User: The target is an SRPBCC domain-containing protein from Microcella, possibly just one domain of it: MTVIDVQKDTTALTLTFVAEFDAPVDRVWQLWADPRKLERWWGPPEWPATFTRHELHEGGTVNYHMTGPDGTIAGGWWTVTAVDAPRMLAFDDGFADDDGQPHPDMPVTSAVVTLEPVVEGRTRQTLVSTFPSLEVLEQLVGMGMEEGMRQAMSQADAILAEG

The starting nanobody, numbered sequentially along its chain, is: QVQLVESGGGLVQPGGSLRLSCAASRSILDLANTGWYRQAPGKERESVASHTIDGSTKYADSVKGRFTISRDNAKNTVYLQMNSLKPEDTAVYYCTTKVGPLAGESWGQGTQVTVSS

The two are predicted to dock like this:
């Protein structure tokens, strides 16, 4: 299994995913840094993702949306807060309205992704999401965020297998 | 995690009406796109109606003017009012929710609607 650990901490308000990939750090980094790869794993197959803006530098903006079978849009945005390529990416993560703008009434989470070599050709990825409140943490976990992230990491692993 | 339980299905004559309900086990509807899908025997699952977090609604062409999706966030419940039912509406109806890009879709177990004389 690609995801080797998931930890929920209701005191720190975090959800942590630890994954290991059979690929070197630079290739795992491209899963985040190449928007054509990112859109292949960020959304589930029935809700394909499209990344329309992908400015992966401190202060940069990422915009994307997922399109359901009936054309319903589920939009999202990131504000990139830190980049130390190829080892670390941090961003704020929020919901976008139908026009792609931040939805003012929806919660914003923050994420820190770190990539560490374990052995030659193998990378450990740690994704720490921090939530604004326990209520939001429990709501998003209750909506299947853990299972959604497990699926995303499995899709990412398939991309790496292609070379 | 969240459970969705549909109710209100049954046997009805052509021209009749049914109201489907979908109760969610958690307070989620203000964060979710919600909808109704149906699957008839031997056919692929199809979207019937959807309700976005922004309040927009969409309907399949085959049900426009006859079906109405609504929700009551205080009761954590989504509804599908089905009027002027036709034999072609016979299917298992599923309630769904979708929150953000990484939260999965949640589906109920389905409720059978049969339109027959």

Reply: Every structure and binding outcome here comes from computation, not from experimental measurement.

User: The first step makes R26K, S27L and D30T in CDR1 and E105Y in CDR3. R26 touches target G142, the S27 backbone hydrogen-bonds to target Q139, and D30 grazes target M106 and Q139. E105 bonds to target W47 but sits near the like-charged E46. What happens?

Reply: Affinity is expected to stay about the same, so the starting design stays. Y105 lies against target E46 and W47, and L27 against M143. Relief of the charge repulsion may be offset by the lost hydrogen bonds.

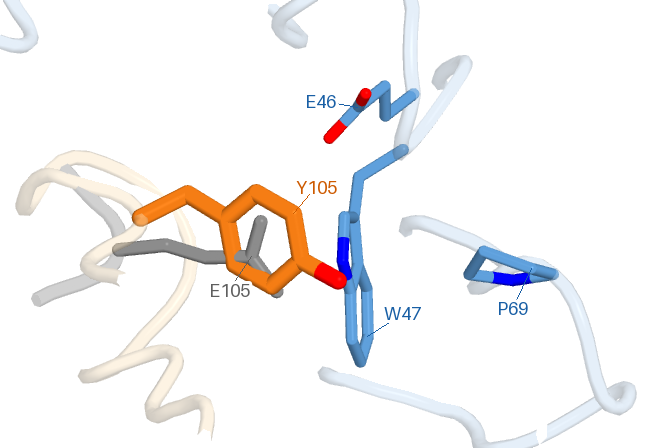
E105Y is shown with target E46, W47 and P69, with the old side chain gray, the new one orange and target residues blue. Only one of the repeated predictions is pictured each time, with dashes for its possible hydrogen bonds; the description keeps to bonds found in a majority of the models.

User: What about K98F alone? This CDR3 lysine rests on target W47.

Reply: That swap is expected to enhance affinity, and it is kept. F98 reaches target P44, M66 and A74 as well as W47. An aromatic ring probably suits this nonpolar patch better than a charged tip, even though binder G104 loses a backbone hydrogen bond.

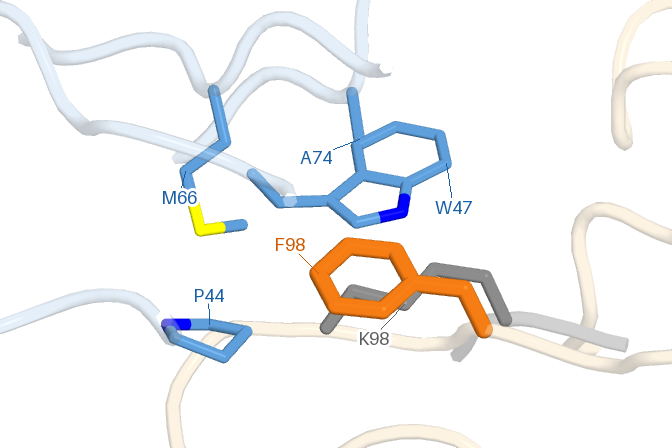
K98F is shown with target P44, W47, M66 and A74.

User: Next come D30M, L31W, A32M and P101E. D30 and A32 make only glancing contact, L31 touches target M106, P107 and Q139, and P101 sits against target W42, Y64 and M66.

Reply: Together they are expected to reduce affinity and are dropped. W31 extends to target V136, L140 and M143, but E101 leaves Y64 and M66 and approaches the acidic D93. That repulsion may outweigh the extra contact.

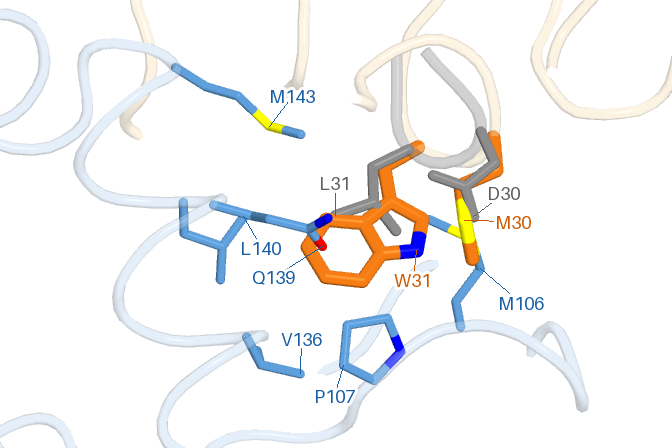
L31W and D30M are shown with target M106, P107, V136, Q139, L140 and M143.

User: And D30M, I53M, S56F and F98I? In CDR2, I53 touches target H103 and M106, and S56 brushes target D98. D30 is still peripheral, and F98 covers the W47 patch.

Reply: Lower affinity is expected, so the K98F design stays. I98 keeps target P44 and W47 but misses M66 and A74, while M30 and F56 hardly engage. Nonpolar character may not be enough without the ring's reach.

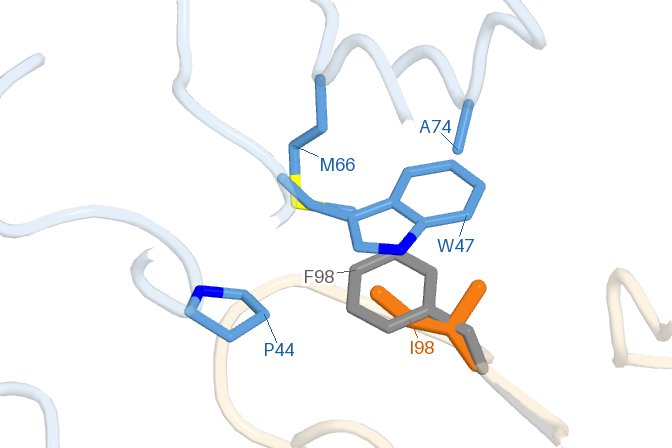
F98I is shown with target P44, W47, M66 and A74.

User: How about R26K, S50G, D54R and F98E? R26 touches target G142, S50 bonds to target D70 and T72, D54 bonds to target H103 near the acidic D98, and F98 lies on its patch.

Reply: This set is expected to reduce affinity sharply and is discarded. No reliable binding arrangement emerges, so contacts cannot explain the result. Putting a carboxylate on a nonpolar patch is one plausible cause.

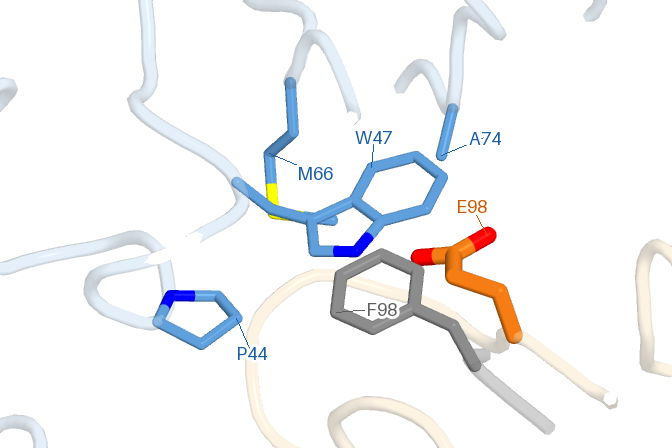
F98E is shown with target P44, W47, M66 and A74.

User: Now R26N, F98Q, P101V and L102S. R26, F98 and P101 sit as before, and L102 touches target M145 and M149.

Reply: The expected effect is reduced affinity, so none is kept. The binder shifts: Q98 holds only target W47, V101 moves to F95, S102 keeps only M145, and N26 has no stable partner. CDR3 probably gives up too much nonpolar contact.

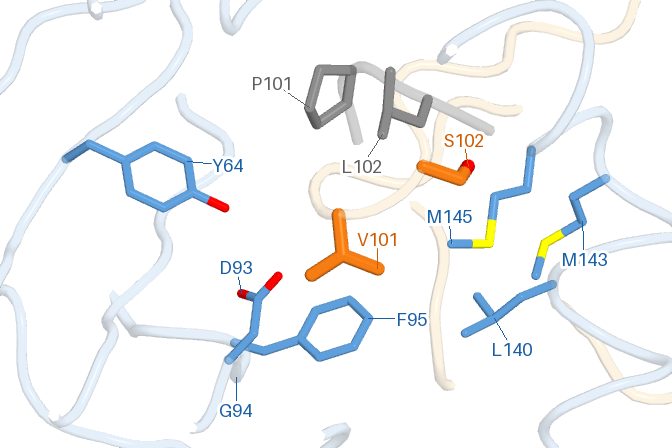
P101V and L102S are shown with target Y64, F95, M143 and M145, with the old binder laid onto the new pose.

User: What does S50T do alone, given serine's hydrogen bonds to target D70 and T72?

Reply: It is expected to leave affinity essentially unchanged and is not adopted. T50 still bonds to target D70 and rests against T72, which looks like an even trade.

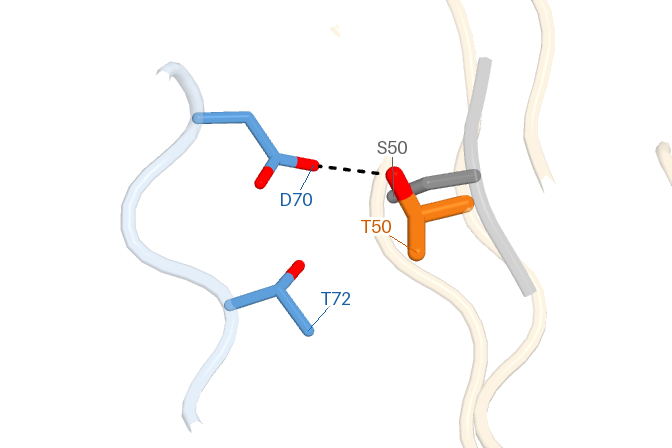
S50T is shown with target D70 and T72.

User: And L102F alone, where leucine meets target M145 and M149?

Reply: This is expected to enhance affinity, and it joins K98F in the best design so far. F102 contacts target W42, G148, M149 and A152. The larger ring likely fills the space between the tryptophan and the helix, where glycine and alanine leave room.

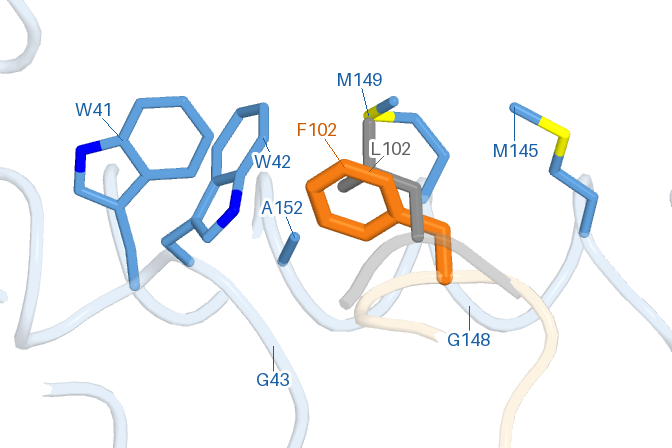
L102F is shown with target W41, W42, M145, G148, M149 and A152.

User: The next step has S27G, D30N, I53T and K58Y. S27 and D30 now both bond to target Q139, I53 touches target F95 and H103, and K58 bonds to the target D70 backbone.

Reply: These swaps are expected to reduce affinity and are set aside. The bonds to target Q139 survive, but T53 touches only M106, and Y58 merely skims T72 and D98. The cost therefore probably lies in CDR2.

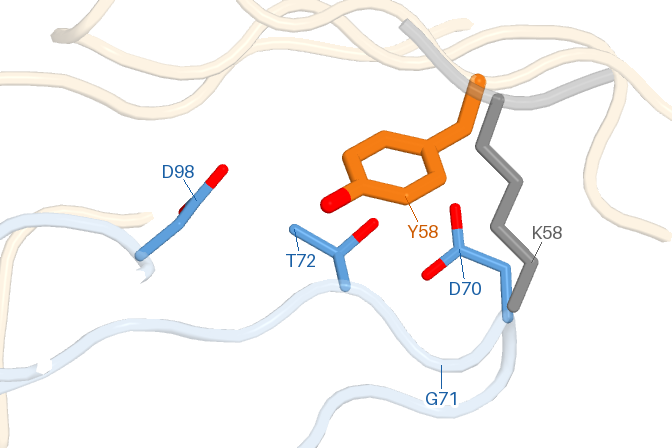
K58Y is shown with target D70, G71, T72 and D98.

User: What of L31F, S56R, T97Y and F102I? L31 touches target M106, P107 and Q139, S56 and T97 have no stable partners, and F102 sits beside target W42.

Reply: Affinity is expected to fall, so the best design so far stands. R56 forms a salt bridge with target D98, F31 adds M143, and Y97 finds no partner. However, I102 moves away from W42 to L140 and M145, which may cost more than those additions supply.

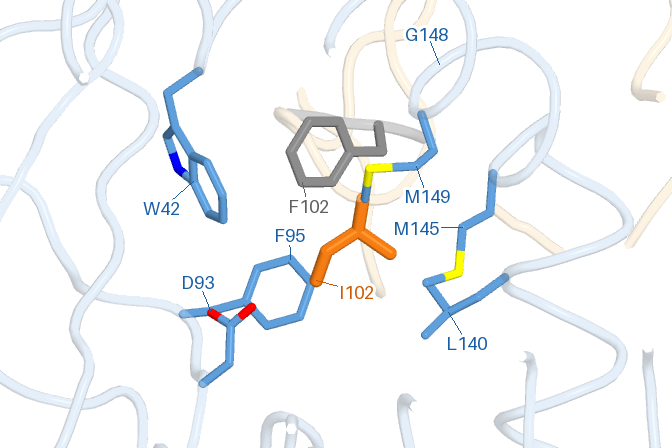
F102I is shown with target W42, L140, M145, G148 and M149.

User: Then N33Y, T34V, D54T and V99A. N33 grazes target I73 and A74, and T34 has no stable contact. D54 bonds to target H103 near D97 and D98, and V99 touches target F95 and M143.

Reply: The combination is expected to enhance affinity and is carried forward. Y33 lies against target W47 and T72 and bonds to D70, while T54 bonds to D98 where aspartate faced a like charge. A99 keeps M143, and V34 stays off the interface. The new contacts plausibly help, but no swap can be credited alone.

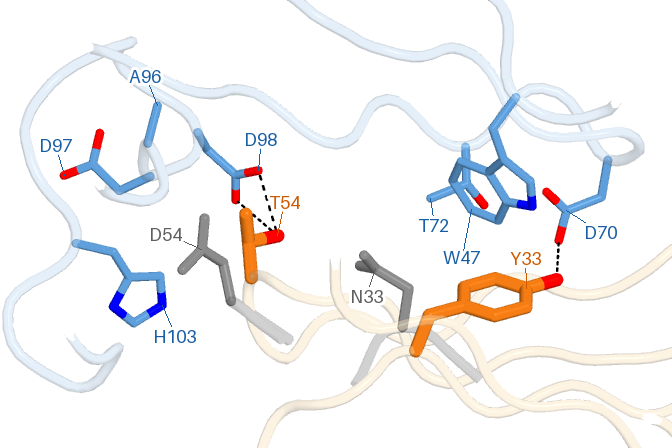
D54T and N33Y are shown with target W47, D70, T72, D97, D98 and H103.

User: What about S27N, T54K, F102V and E105R? S27 bonds to target Q139, T54 to D98 and E105 to W47, while F102 now also touches target W41.

Reply: A large drop in affinity is expected, and the swaps are dropped. R105 gains a salt bridge with target E46 and N27 a bond to E135, but K54 loses the D98 bond. V102 reaches only target M145 and M149, again suggesting that the ring matters.

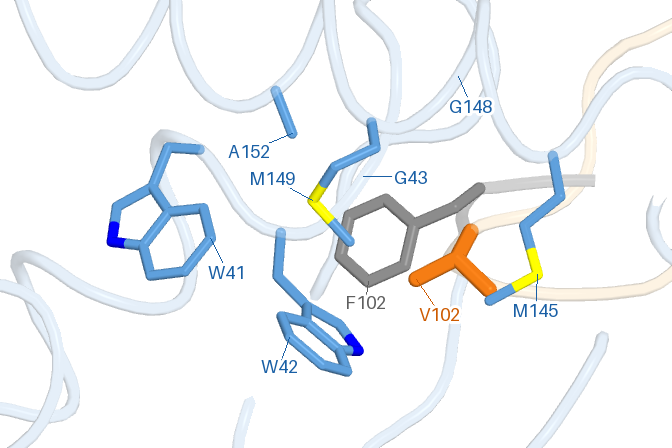
F102V is shown with target W41, W42, M145, G148, M149 and A152.

User: And I53F alone? The isoleucine currently touches target F95 and M106.

Reply: No real change in affinity is expected, so I53 stays. F53 adds target W47 and A74, but binder T54 loses its bond to target D98, perhaps cancelling the gain.

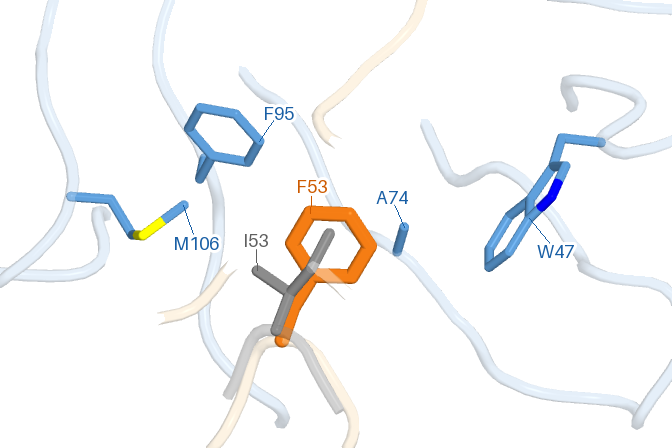
I53F is shown with target W47, A74, F95 and M106.

User: Next are S50G, K58V, G100D and F102I. S50 bonds to target D70, K58 skims target D70 to T72, G100 grazes target M66 and F95, and F102 fills its pocket.

Reply: They are expected to reduce affinity greatly and are not kept. G50 loses the bond, V58 hardly engages, and D100 brings a charge near the nonpolar target F95, L140 and M145. I102 holds target W42 and M149 but loses W41, G148 and A152. Several of these costs probably add up.

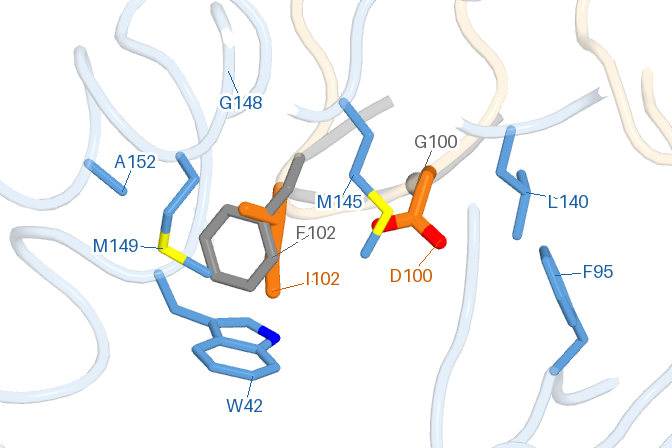
F102I and G100D are shown with target W42, F95, L140, M145, M149 and A152.

User: How does Y33K fare alone? The tyrosine lies against target W47 and T72 and bonds to D70.

Reply: This one swap is expected to reduce affinity steeply, so Y33 stays. K33 touches only target T72 and forms no salt bridge with D70. Uncovering W47 and bringing a charge beside it likely explains the loss.

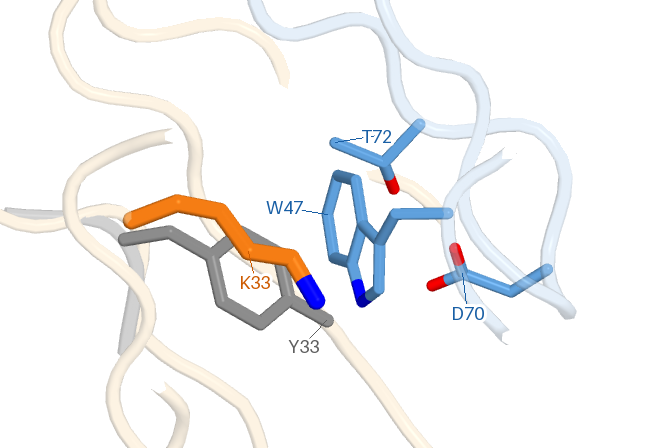
Y33K is shown with target W47, D70 and T72.

User: Now A32F, Y33L, T54D and A103S. A32 touches target M143, Y33 sits as before, T54 bonds to target D98, and A103 grazes target L140, M143 and M145.

Reply: This set is expected to enhance affinity and becomes the best design so far. F32 reaches target A74 and F95, and L33 still covers W47 and T72. D54 bonds to target H103 again, while S103 makes only light contact. Added nonpolar contact may be responsible, and the tyrosine's bond to D70 appears dispensable.

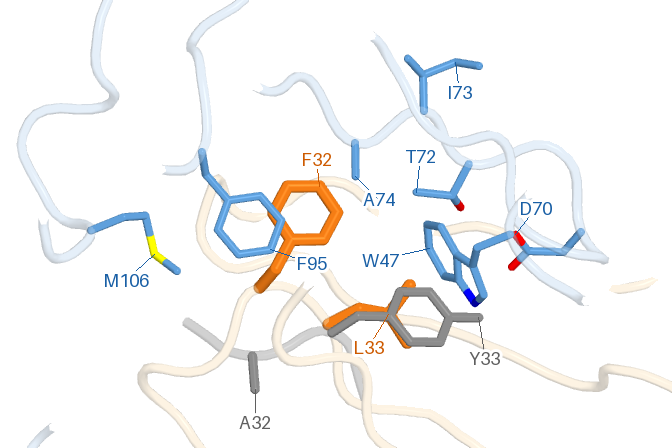
Y33L and A32F are shown with target W47, D70, T72, A74 and F95.

User: And L31S, G100L, F102E and S106M? L31 touches target Q139 and M143, G100 brushes target P44 and F95, F102 fills its pocket, and S106 grazes target M143.

Reply: Reduced affinity is expected, so they are dropped. L100 gains target T109, F131 and L140, and binder M106 meets target M143. But S31 hardly engages, and E102 trades much of the pocket for a spot near the acidic target D93, probably a poor exchange.

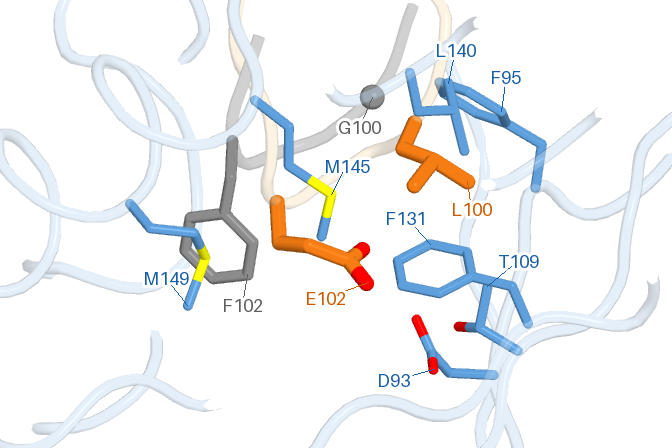
F102E and G100L are shown with target D93, F95, T109, F131, L140 and M145.

User: Which design is best overall, and what does this target want?

Reply: The best carries A32F, N33L, T34V, K98F, V99A, L102F and A103S. It has a confidently modelled interface and is expected to have far higher affinity than the start: QVQLVESGGGLVQPGGSLRLSCAASRSILDLFLVGWYRQAPGKERESVASHTIDGSTKYADSVKGRFTISRDNAKNTVYLQMNSLKPEDTAVYYCTTFAGPFSGESWGQGTQVTVSS

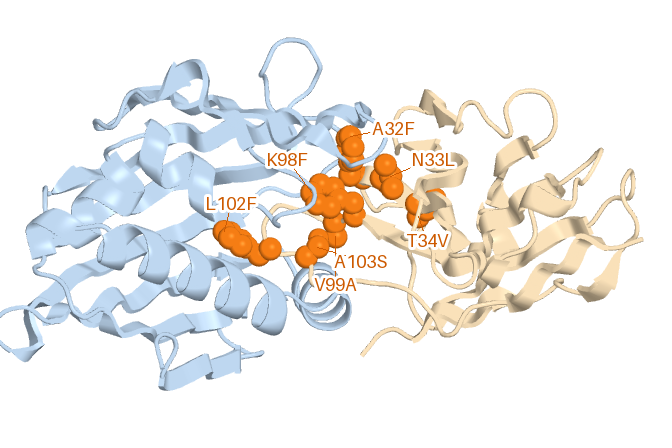
The final complex is shown with the target pale blue, the binder pale orange and side chains that differ from the start as orange spheres.

The predictions favor two aromatic anchors in CDR3, each supported by a single swap: F98 against target P44, W47 and M66, and F102 among target W41, W42, G148, M149 and A152. They also favor an uncharged residue at binder position 33 that covers target W47 and, less certainly, F32 beside target F95 and P101 beside target W42.

Around that core, the favored design keeps hydrogen bonds from S50 to target D70, D54 to target H103, and S27 and D30 to target Q139. Position 50 tolerates threonine, and position 53 phenylalanine.

The predictions disfavor lysine at position 33, and sets of swaps that replace either anchor or put acidic residues at positions 100 to 102. New salt bridges at the edge do not appear to make up for a lost anchor.